# Designing a minibinder against a Megasphaera DUF6096 family protein

A tyrosine on one of the target's helices lies in the middle of this site, with a methionine, an arginine and several acidic residues close by. The target is a DUF6096 family protein from an uncultured Megasphaera species, and the sequence shown may be just one domain of it. The binder is a helical miniprotein of 77 residues. All structures and binding outcomes here are computer predictions, not measurements.

Target sequence: MKKSKPIQIGSTTYELYFTIADLRHIEQELGKSLISIVLQGPYTPTQITVDFLMAVLRYGLHDGDKRRTDEELYDLLDQYCADEAHNLDRLGYELLMALYDTGFFIPRTAAKTAVPGKKNPLPA

Starting binder: NSFIEIQLNFLKGLPKRYLKGKKAEEIFERLKRLIKKNEDKLDRDKLFKIILAVFDVLGKKGTITKKDVDKIIEKVV

This is the structural model for those sequences.
Amino acid sequence: MKKSKPIQIGSTTYELYFTIADLRHIEQELGKSLISIVLQGPYTPTQITVDFLMAVLRYGLHDGDKRRTDEELYDLLDQYCADEAHNLDRLGYELLMALYDTGFFIPRTAAKTAVPGKKNPLPA
Amino acid sequence: NSFIEIQLNFLKGLPKRYLKGKKAEEIFERLKRLIKKNEDKLDRDKLFKIILAVFDVLGKKGTITKKDVDKIIEKVV
Repeated sequence: MKKSKPIQIGSTTYELYFTIADLRHIEQELGKSLISIVLQGPYTPTQITVDFLMAVLRYGLHDGDKRRTDEELYDLLDQYCADEAHNLDRLGYELLMALYDTGFFIPRTAAKTAVPGKKNPLPA
Repeated sequence: NSFIEIQLNFLKGLPKRYLKGKKAEEIFERLKRLIKKNEDKLDRDKLFKIILAVFDVLGKKGTITKKDVDKIIEKVV
């Protein structure tokens, strides 16, 4: 059901994926609905905050047996922005697309003929 | 296409962070026009690449021109 999505931060490629529990934890940490962030039309980019970036990374990264601390997340953000072409908005776009690609936020009826997933899970 | 609309929402706001109003609107309108013109040749991966290329130009140069937009579209399409 869930596909992982690679994301490059610094010299390391991480895998992002989200279970329902992860999404719930992100919503609890932010105090707002992810649907209201991901599907808010022209206002979606205004929802990219440092809190958003940290919450999504904390629960979307599963490469250890414990969730990252705030300090570890600050370090990831710093590493991402060490690339001269990068900034936090770019990271936010990547994280939003990873959330969008989970398929939990997109009506399945719009994608049912494309969903067989033979090439890419395009709608997801 | 909801995926394209999400991309256009980002493109509408993104140049405004780096450019003064009228120029930001001109860049957005050019991106929108060229993306819509080539919609039948663009899949999700190509649209994603276009957005990241816009981010990369803005991040590296602090600005973006219509020439930059044209090069991005030409390279991806």

The starting binder meets that tyrosine, target Tyr93, with its first and third helices. Every edit is made in the binder, and each trial is compared with the baseline, the best design up to that point.

## Trial 1: lysine 16 to glycine, phenylalanine 48 to glutamate

Computed binding goes up, and both edits enter the baseline. Position 16, in helix 1, has no stable target contact either way. In helix 3, Phe48 lies against target Tyr93, Glu94 and Met97. Glu48 keeps Met97 and forms a salt bridge with target Lys5, although it sits near the like-charged Glu94. The charge pair may help, but the binder also shifts, and neither edit is tested alone.

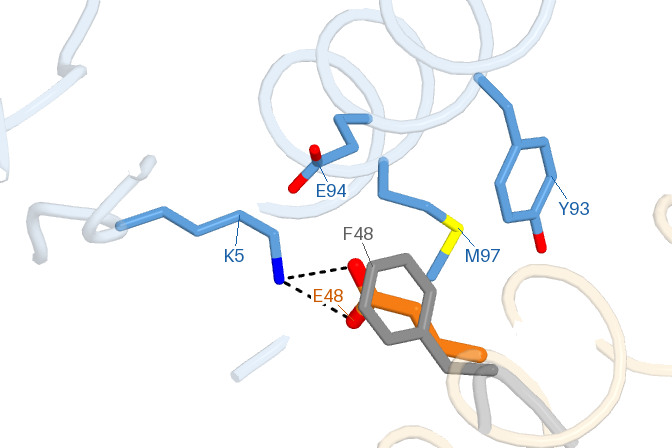
Binder phenylalanine 48 to glutamate, with the old side chain gray, the new one orange, and target Lys5, Tyr93, Glu94 and Met97 blue. Here and below, any dashes link polar atoms that lie close in one sampled model; the text counts only contacts that most of the models share.

## Trial 2: phenylalanine 10 to leucine, arginine 17 to tyrosine

This pair of helix 1 edits ranks lower and is dropped. Leu10 retains target Thr44, Tyr93 and Leu96 but loses the phenylalanine's reach to Pro45 and Ile48. Tyr17 only grazes target Asp89, where arginine makes a salt bridge, and binder Tyr18 loses its hydrogen bond to the same aspartate. Leaving that acid without its partners is one plausible cost.

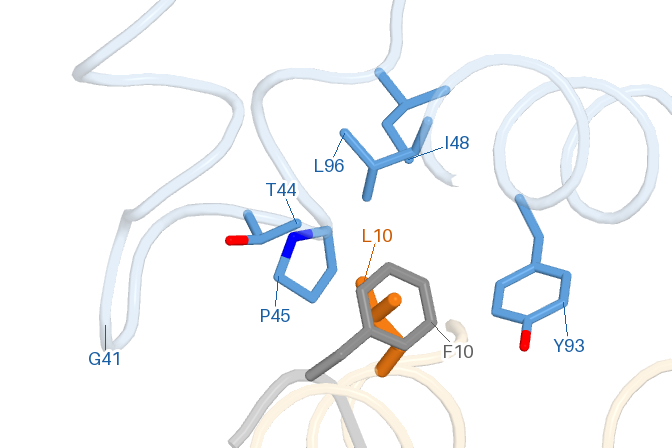
Phenylalanine 10 to leucine, near target Thr44, Pro45, Ile48, Tyr93 and Leu96.

## Trial 3: asparagine 9 to histidine, phenylalanine 10 to histidine, isoleucine 51 to methionine, aspartate 56 to glutamate

Computed binding goes down, so the baseline stays. In helix 1, His9 adds a hydrogen bond to the backbone of target Gly41, while His10 trades Thr44, Pro45 and Ile48 for Tyr43 and Met97. In helix 3, Met51 still rests on target Tyr93, but Glu56 touches Ala85 and loses the aspartate's salt bridge to Arg90. Keeping a charge does not guarantee keeping its pairing, though any of these edits could be responsible.

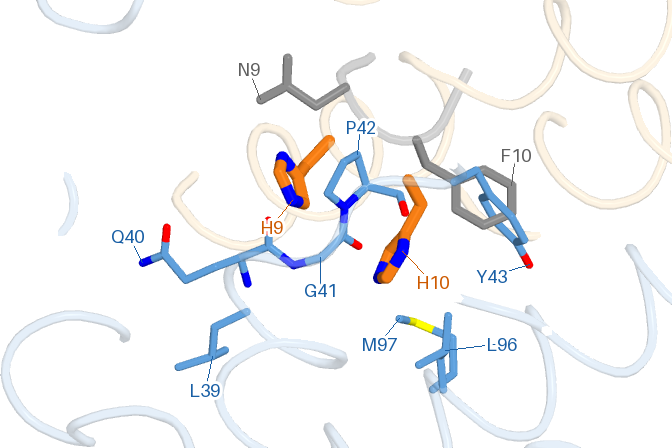
Phenylalanine 10 and asparagine 9 to histidine, with target Gly41, Pro42, Tyr43, Leu96 and Met97.

## Trial 4: phenylalanine 3 to aspartate, isoleucine 6 to leucine, asparagine 9 to glycine, arginine 44 to leucine

The variant ranks lower and is set aside. Near the start of helix 1, Phe3 covers target Met97, Tyr100 and Ile106, a largely nonpolar patch ill suited to a charge, and Asp3 merely brushes Ala111. Leu6 keeps target Tyr100 but loses Ile106, and Gly9 gives up the packing against Gly41. Position 44, in helix 3, is marginal with either residue. Lost nonpolar contact is a likely contributor.

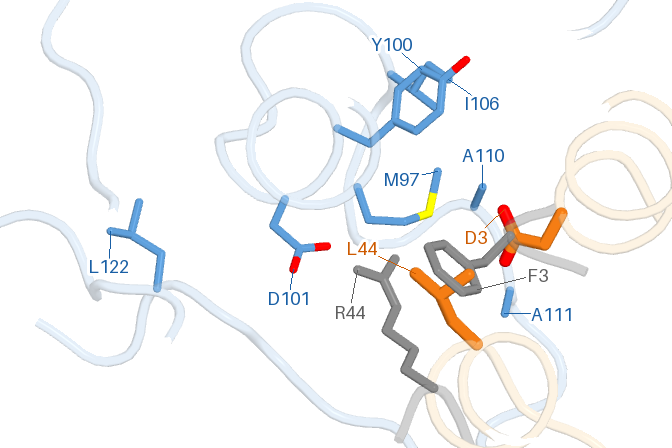
Arginine 44 to leucine and phenylalanine 3 to aspartate, with target Met97, Tyr100, Asp101, Ile106 and Ala111.

## Trial 5: glutamine 7 to asparagine, glutamate 48 to aspartate

Shortening these two side chains brings computed binding down, and neither edit is kept. Asn7, in helix 1, preserves glutamine's hydrogen bond to target Tyr93 but no longer packs against it. Asp48 keeps the bridge to target Lys5 and gains a hydrogen bond to Tyr93, yet loses Met97. The extra carbon in each longer side chain may provide useful packing.

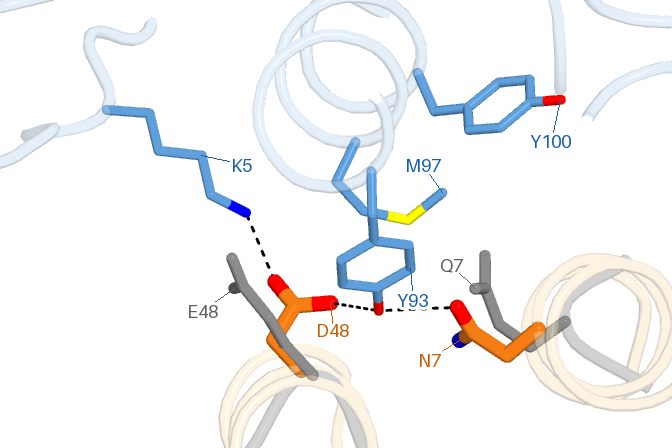
Glutamate 48 to aspartate and glutamine 7 to asparagine, beside target Lys5, Tyr93, Met97 and Tyr100.

## Trial 6: serine 2 to isoleucine, phenylalanine 3 to methionine

The design ranks below the baseline and is discarded. Ile2, in the opening loop, skims target Ala110, where serine has no lasting contact. Met3 holds target Met97 and reaches Ala111 but leaves Tyr100 and Ile106. A flexible chain may cover this surface less well than a flat ring, although contacts at binder Phe10 and Glu48 also change.

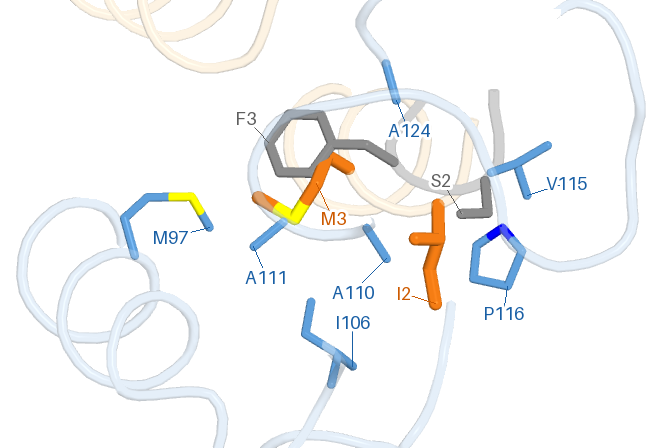
Phenylalanine 3 to methionine and serine 2 to isoleucine, with target Met97, Ile106, Ala110 and Ala111.

## Trial 7: leucine 52 to glutamate

Computed binding goes down sharply, and leucine stays. Leu52, in helix 3, nestles against target Arg90 and Tyr93. Glutamate forms a salt bridge with Arg90 but gives up the packing against both. This spot apparently needs a nonpolar side chain against the arginine's stem and the tyrosine's ring more than it needs a charge partner.

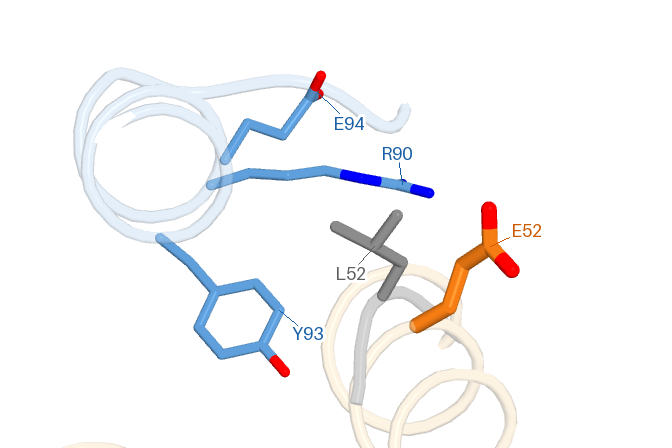
Leucine 52 to glutamate, facing target Arg90, Tyr93 and Glu94.

## Trial 8: leucine 52 to methionine

Methionine ranks lower too, though by less than glutamate, and is not adopted. It keeps leucine's contacts with target Arg90 and Tyr93 and adds Glu94, so the contacts alone do not explain the drop. Leucine's branched, less flexible shape may simply fit better.

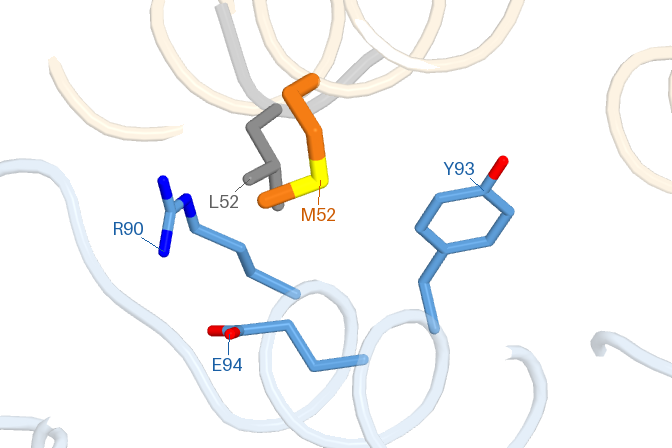
Leucine 52 to methionine, facing target Arg90, Tyr93 and Glu94.

## Trial 9: arginine 44 to histidine

This single edit ranks higher and joins the baseline. Arg44, in helix 3, only brushes target Tyr100, Asp101 and Ile106, and His44 has no persistent contact at all. The effect is therefore probably indirect. The binder resettles, its Asn9 gains a hydrogen bond to the backbone of target Gly41, and its Glu48 moves away from target Glu94, though a few other contacts are lost.

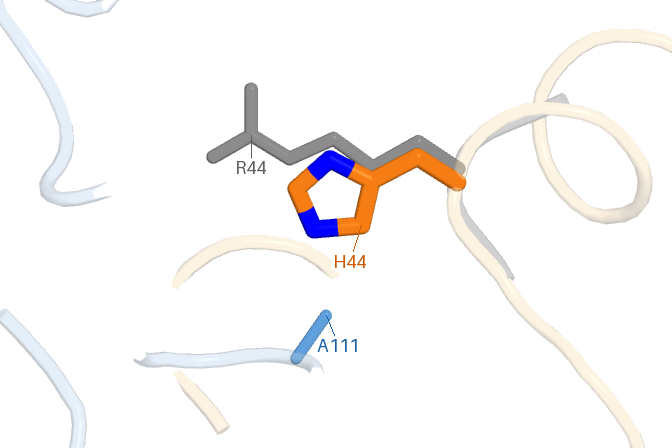
Arginine 44 to histidine near target Ala111, with the old binder overlaid on the new pose.

## Trial 10: isoleucine 6 to methionine, phenylalanine 55 to valine

A large fall in computed binding leaves the baseline unchanged. Met6, in helix 1, adds target Met97 to the existing Tyr100 contact. In helix 3, Phe55 spans target Asp89, Arg90 and Tyr93, whereas the smaller valine misses Tyr93. The binder shifts, losing hydrogen bonds to target Gly41 and Asn87 and gaining others. Uncovering the tyrosine is a reasonable suspect, but is not tested separately.

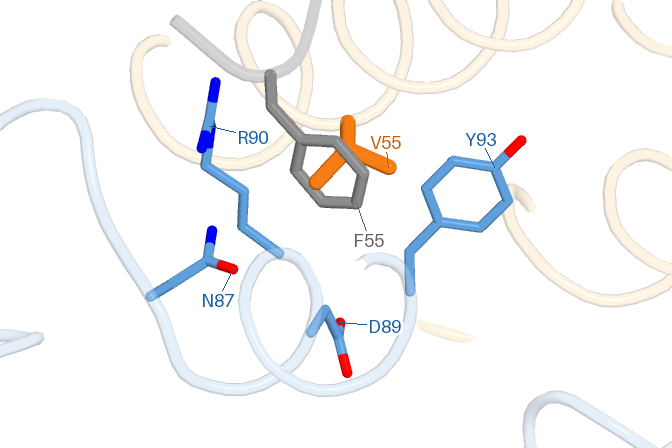
Phenylalanine 55 to valine, with target Asn87, Asp89, Arg90 and Tyr93.

## Trial 11: asparagine 9 to alanine, phenylalanine 10 to tyrosine, isoleucine 51 to valine, phenylalanine 55 to histidine

Computed binding goes up, and all four edits are carried forward. In helix 1, Ala9 exchanges the contacts with target Gly41 and Pro42 for Tyr43. Tyr10 touches target Pro42 and Tyr93, leaving Pro45, Ile48 and Leu96. In helix 3, Val51 stays on target Tyr93, and His55 keeps Asp89, Arg90 and Tyr93, offering a more polar ring to that partly charged surface. As the binder shifts, its His44 gains a hydrogen bond to target Asp101. No single edit can be credited.

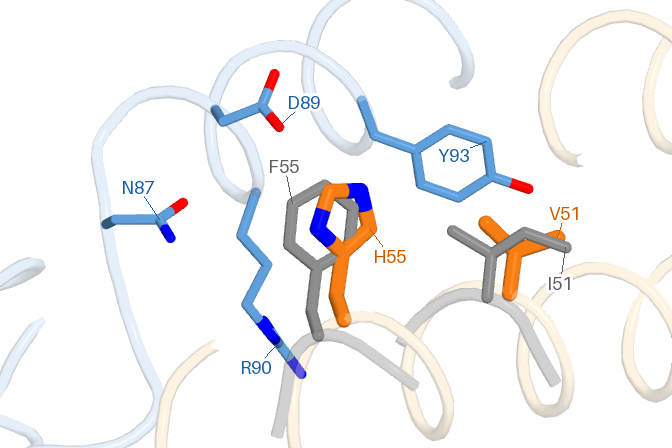
Phenylalanine 55 to histidine and isoleucine 51 to valine, with target Asn87, Asp89, Arg90 and Tyr93.

## Trial 12: leucine 14 to arginine

The edit ranks lower and is not kept. Leu14, in helix 1, hardly meets target Asp89, while Arg14 forms a salt bridge with it and leans on both it and Pro45. However, binder Arg17 loses its packing against those same residues. The two arginines seem to compete for one spot.

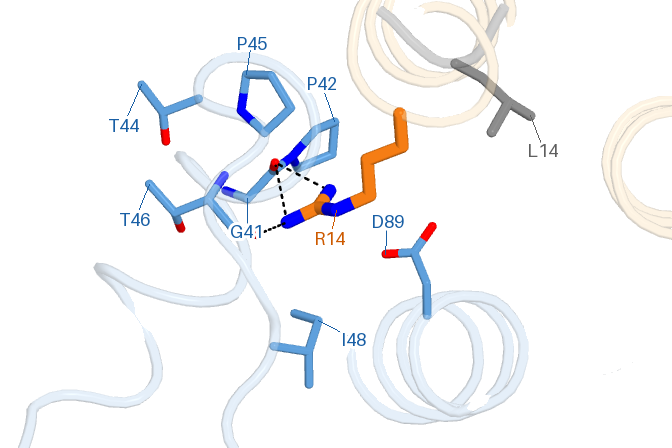
Leucine 14 to arginine, near target Pro42, Thr44, Pro45 and Asp89.

## Trial 13: glutamine 7 to methionine, tyrosine 10 to phenylalanine, histidine 55 to asparagine, aspartate 56 to lysine

Computed binding drops steeply, and the variant is discarded. No reliable placement is predicted, so the new contacts are unknown. In the baseline, Gln7, Tyr10 and His55 all meet target Tyr93, and Asp56 pairs with target Arg90. Methionine cannot supply glutamine's hydrogen bond, and lysine would bring a positive charge toward the arginine, but these remain possible reasons only.

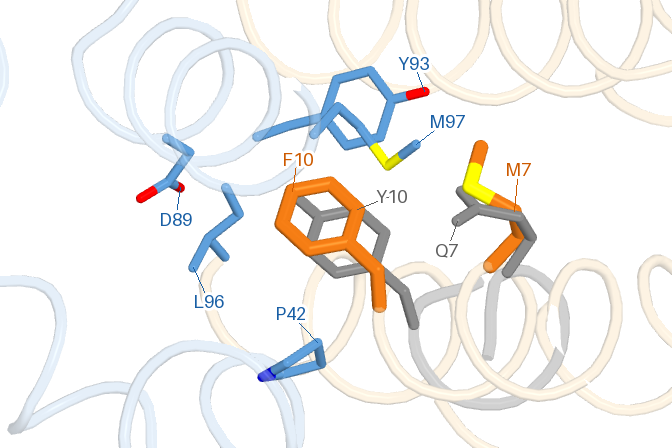
Tyrosine 10 to phenylalanine and glutamine 7 to methionine, with target Pro42, Asp89, Tyr93, Leu96 and Met97.

## Trial 14: isoleucine 6 to phenylalanine, alanine 53 to glycine

The ranking is about level, so the baseline stands. Ile6 touches target Pro42 and Tyr100; in a shifted pose, Phe6 keeps Tyr100 and swaps Pro42 for Leu96 and Met97. One set of nonpolar contacts appears to replace another. Position 53, in helix 3, stays clear of the target.

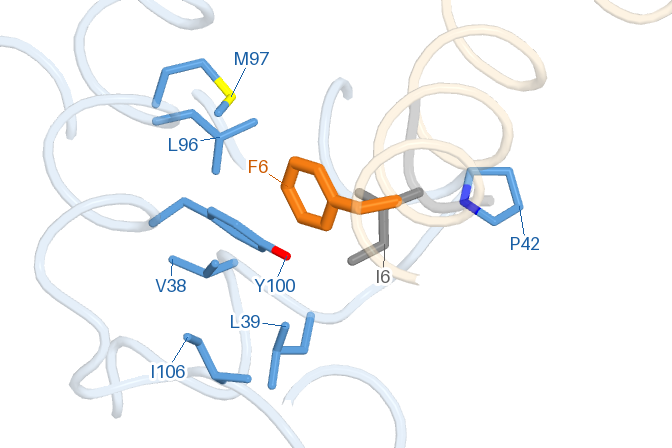
Isoleucine 6 to phenylalanine, among target Pro42, Leu96, Met97 and Tyr100.

## Trial 15: phenylalanine 3 to tyrosine, isoleucine 6 to valine, alanine 9 to glycine, glutamate 48 to arginine

Computed binding holds roughly steady, and none of the edits is adopted. Tyr3 keeps target Met97, adds Tyr100 and hydrogen-bonds to Asp101. Val6 matches isoleucine's contacts, while Gly9 loosens the hold on target Tyr43. Glu48 pairs with target Lys5 and lies near the like-charged Asp101; Arg48 reverses this, pairing with Asp101 and lying near Lys5. Both touch Met97. With binder His44 also losing its hydrogen bond, gains and losses may cancel.

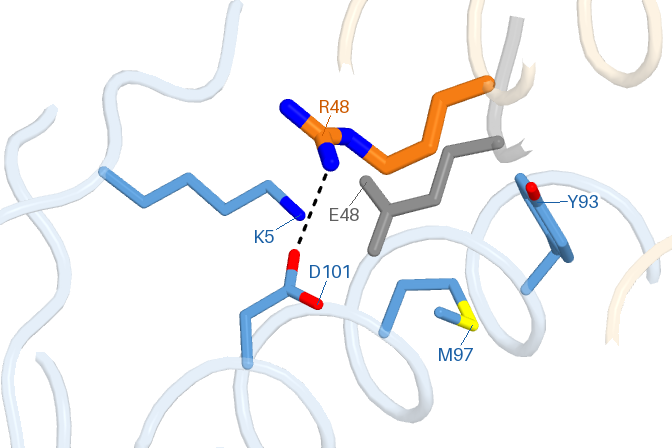
Glutamate 48 to arginine, with target Lys5, Tyr93, Met97 and Asp101.

## Trial 16: alanine 53 to glycine

Alone, this edit leaves the ranking essentially unchanged, and alanine stays. Neither residue has a stable target contact. Glycine generally destabilizes helices, but no such cost shows in this prediction.

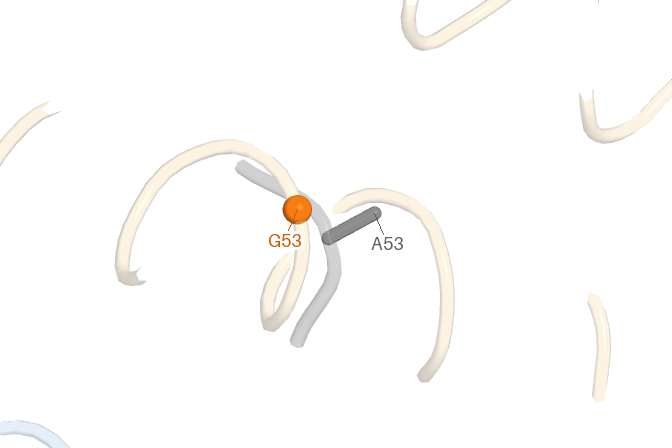
Alanine 53 to glycine, with no target residue near enough to draw.

## Trial 17: phenylalanine 3 to lysine, tyrosine 10 to tryptophan, glutamate 48 to lysine, histidine 55 to arginine

The variant ranks far lower and is dropped. Its position on the target is too uncertain to read contacts from. The edits put positive charges where the baseline meets target Met97, Lys5 and Arg90, and a bulkier ring where Tyr10 meets Pro42 and Tyr93. Repulsion and crowding are both plausible, but cannot be separated.

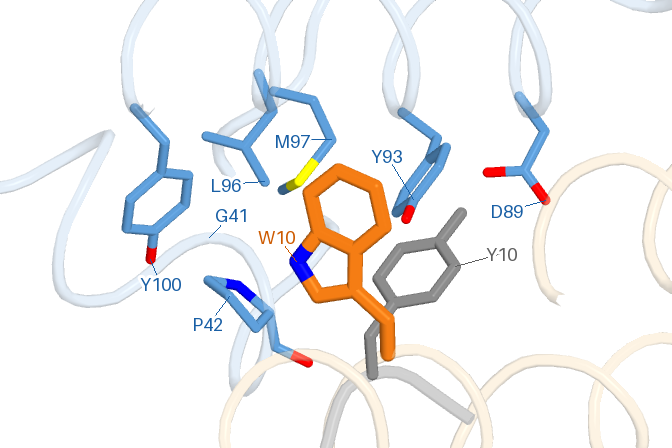
Tyrosine 10 to tryptophan near target Pro42, Tyr93, Leu96 and Met97, with the variant overlaid on the earlier design's pose.

## Trial 18: isoleucine 6 to phenylalanine, glycine 21 to proline

Computed binding is about the same, and the baseline is retained. Phe6 keeps target Pro42 and Tyr100 this time and adds Leu96 and Met97, without a matching gain in rank. Position 21, in a loop, has no steady contact as either glycine or proline.

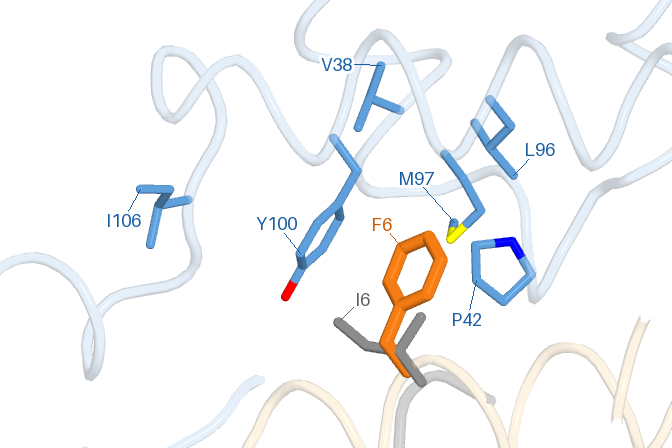
Isoleucine 6 to phenylalanine, with target Val38, Pro42, Leu96, Met97 and Tyr100.

## The final design

The best design is the one from trial 11, which also carries the edits of trials 1 and 9. It ranks far higher than the starting binder, and its interface is predicted with confidence.

Final binder: NSFIEIQLAYLKGLPGRYLKGKKAEEIFERLKRLIKKNEDKLDHDKLEKIVLAVHDVLGKKGTITKKDVDKIIEKVV

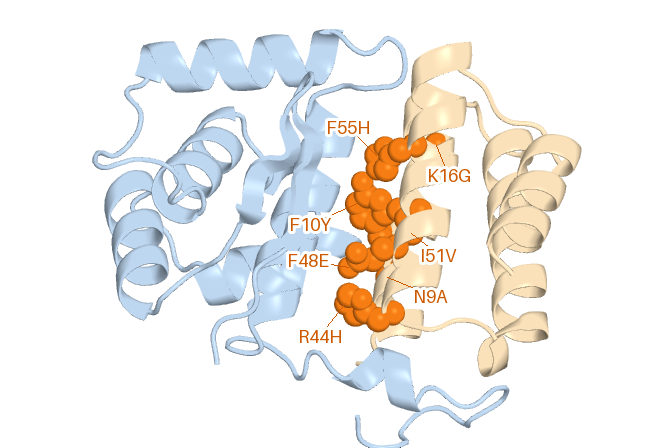
The final complex, with the target pale blue, the binder pale orange, and side chains that differ from the start as orange spheres.

## What this target wants from a binder

The predictions favor surrounding target Tyr93 from both helices: Gln7 for a hydrogen bond and packing, a phenylalanine or tyrosine at 10, a small nonpolar residue such as valine at 51, leucine at 52 and a ring at 55. Leu52 has the clearest support, since both single replacements lower computed binding. Most other preferences are inferred from grouped edits.

Around target Met97 and Tyr100, the predictions favor an aromatic residue at binder position 3 and a nonpolar one at 6, where size seems flexible. At the edges, the favored design pairs binder Arg17 with target Asp89, Asp56 with Arg90, Glu48 with Lys5 and Lys60 with Glu84. Position 48 also accommodates arginine alongside other edits, and histidine ranks above arginine at 44.

The predictions argue against trading the packing at 52 for a salt bridge or crowding Arg17 with an arginine at 14. More tentatively, they disfavor a charge at 3, a side chain at 55 too short to reach target Tyr93, and sets of edits that add positive charge facing target Arg90.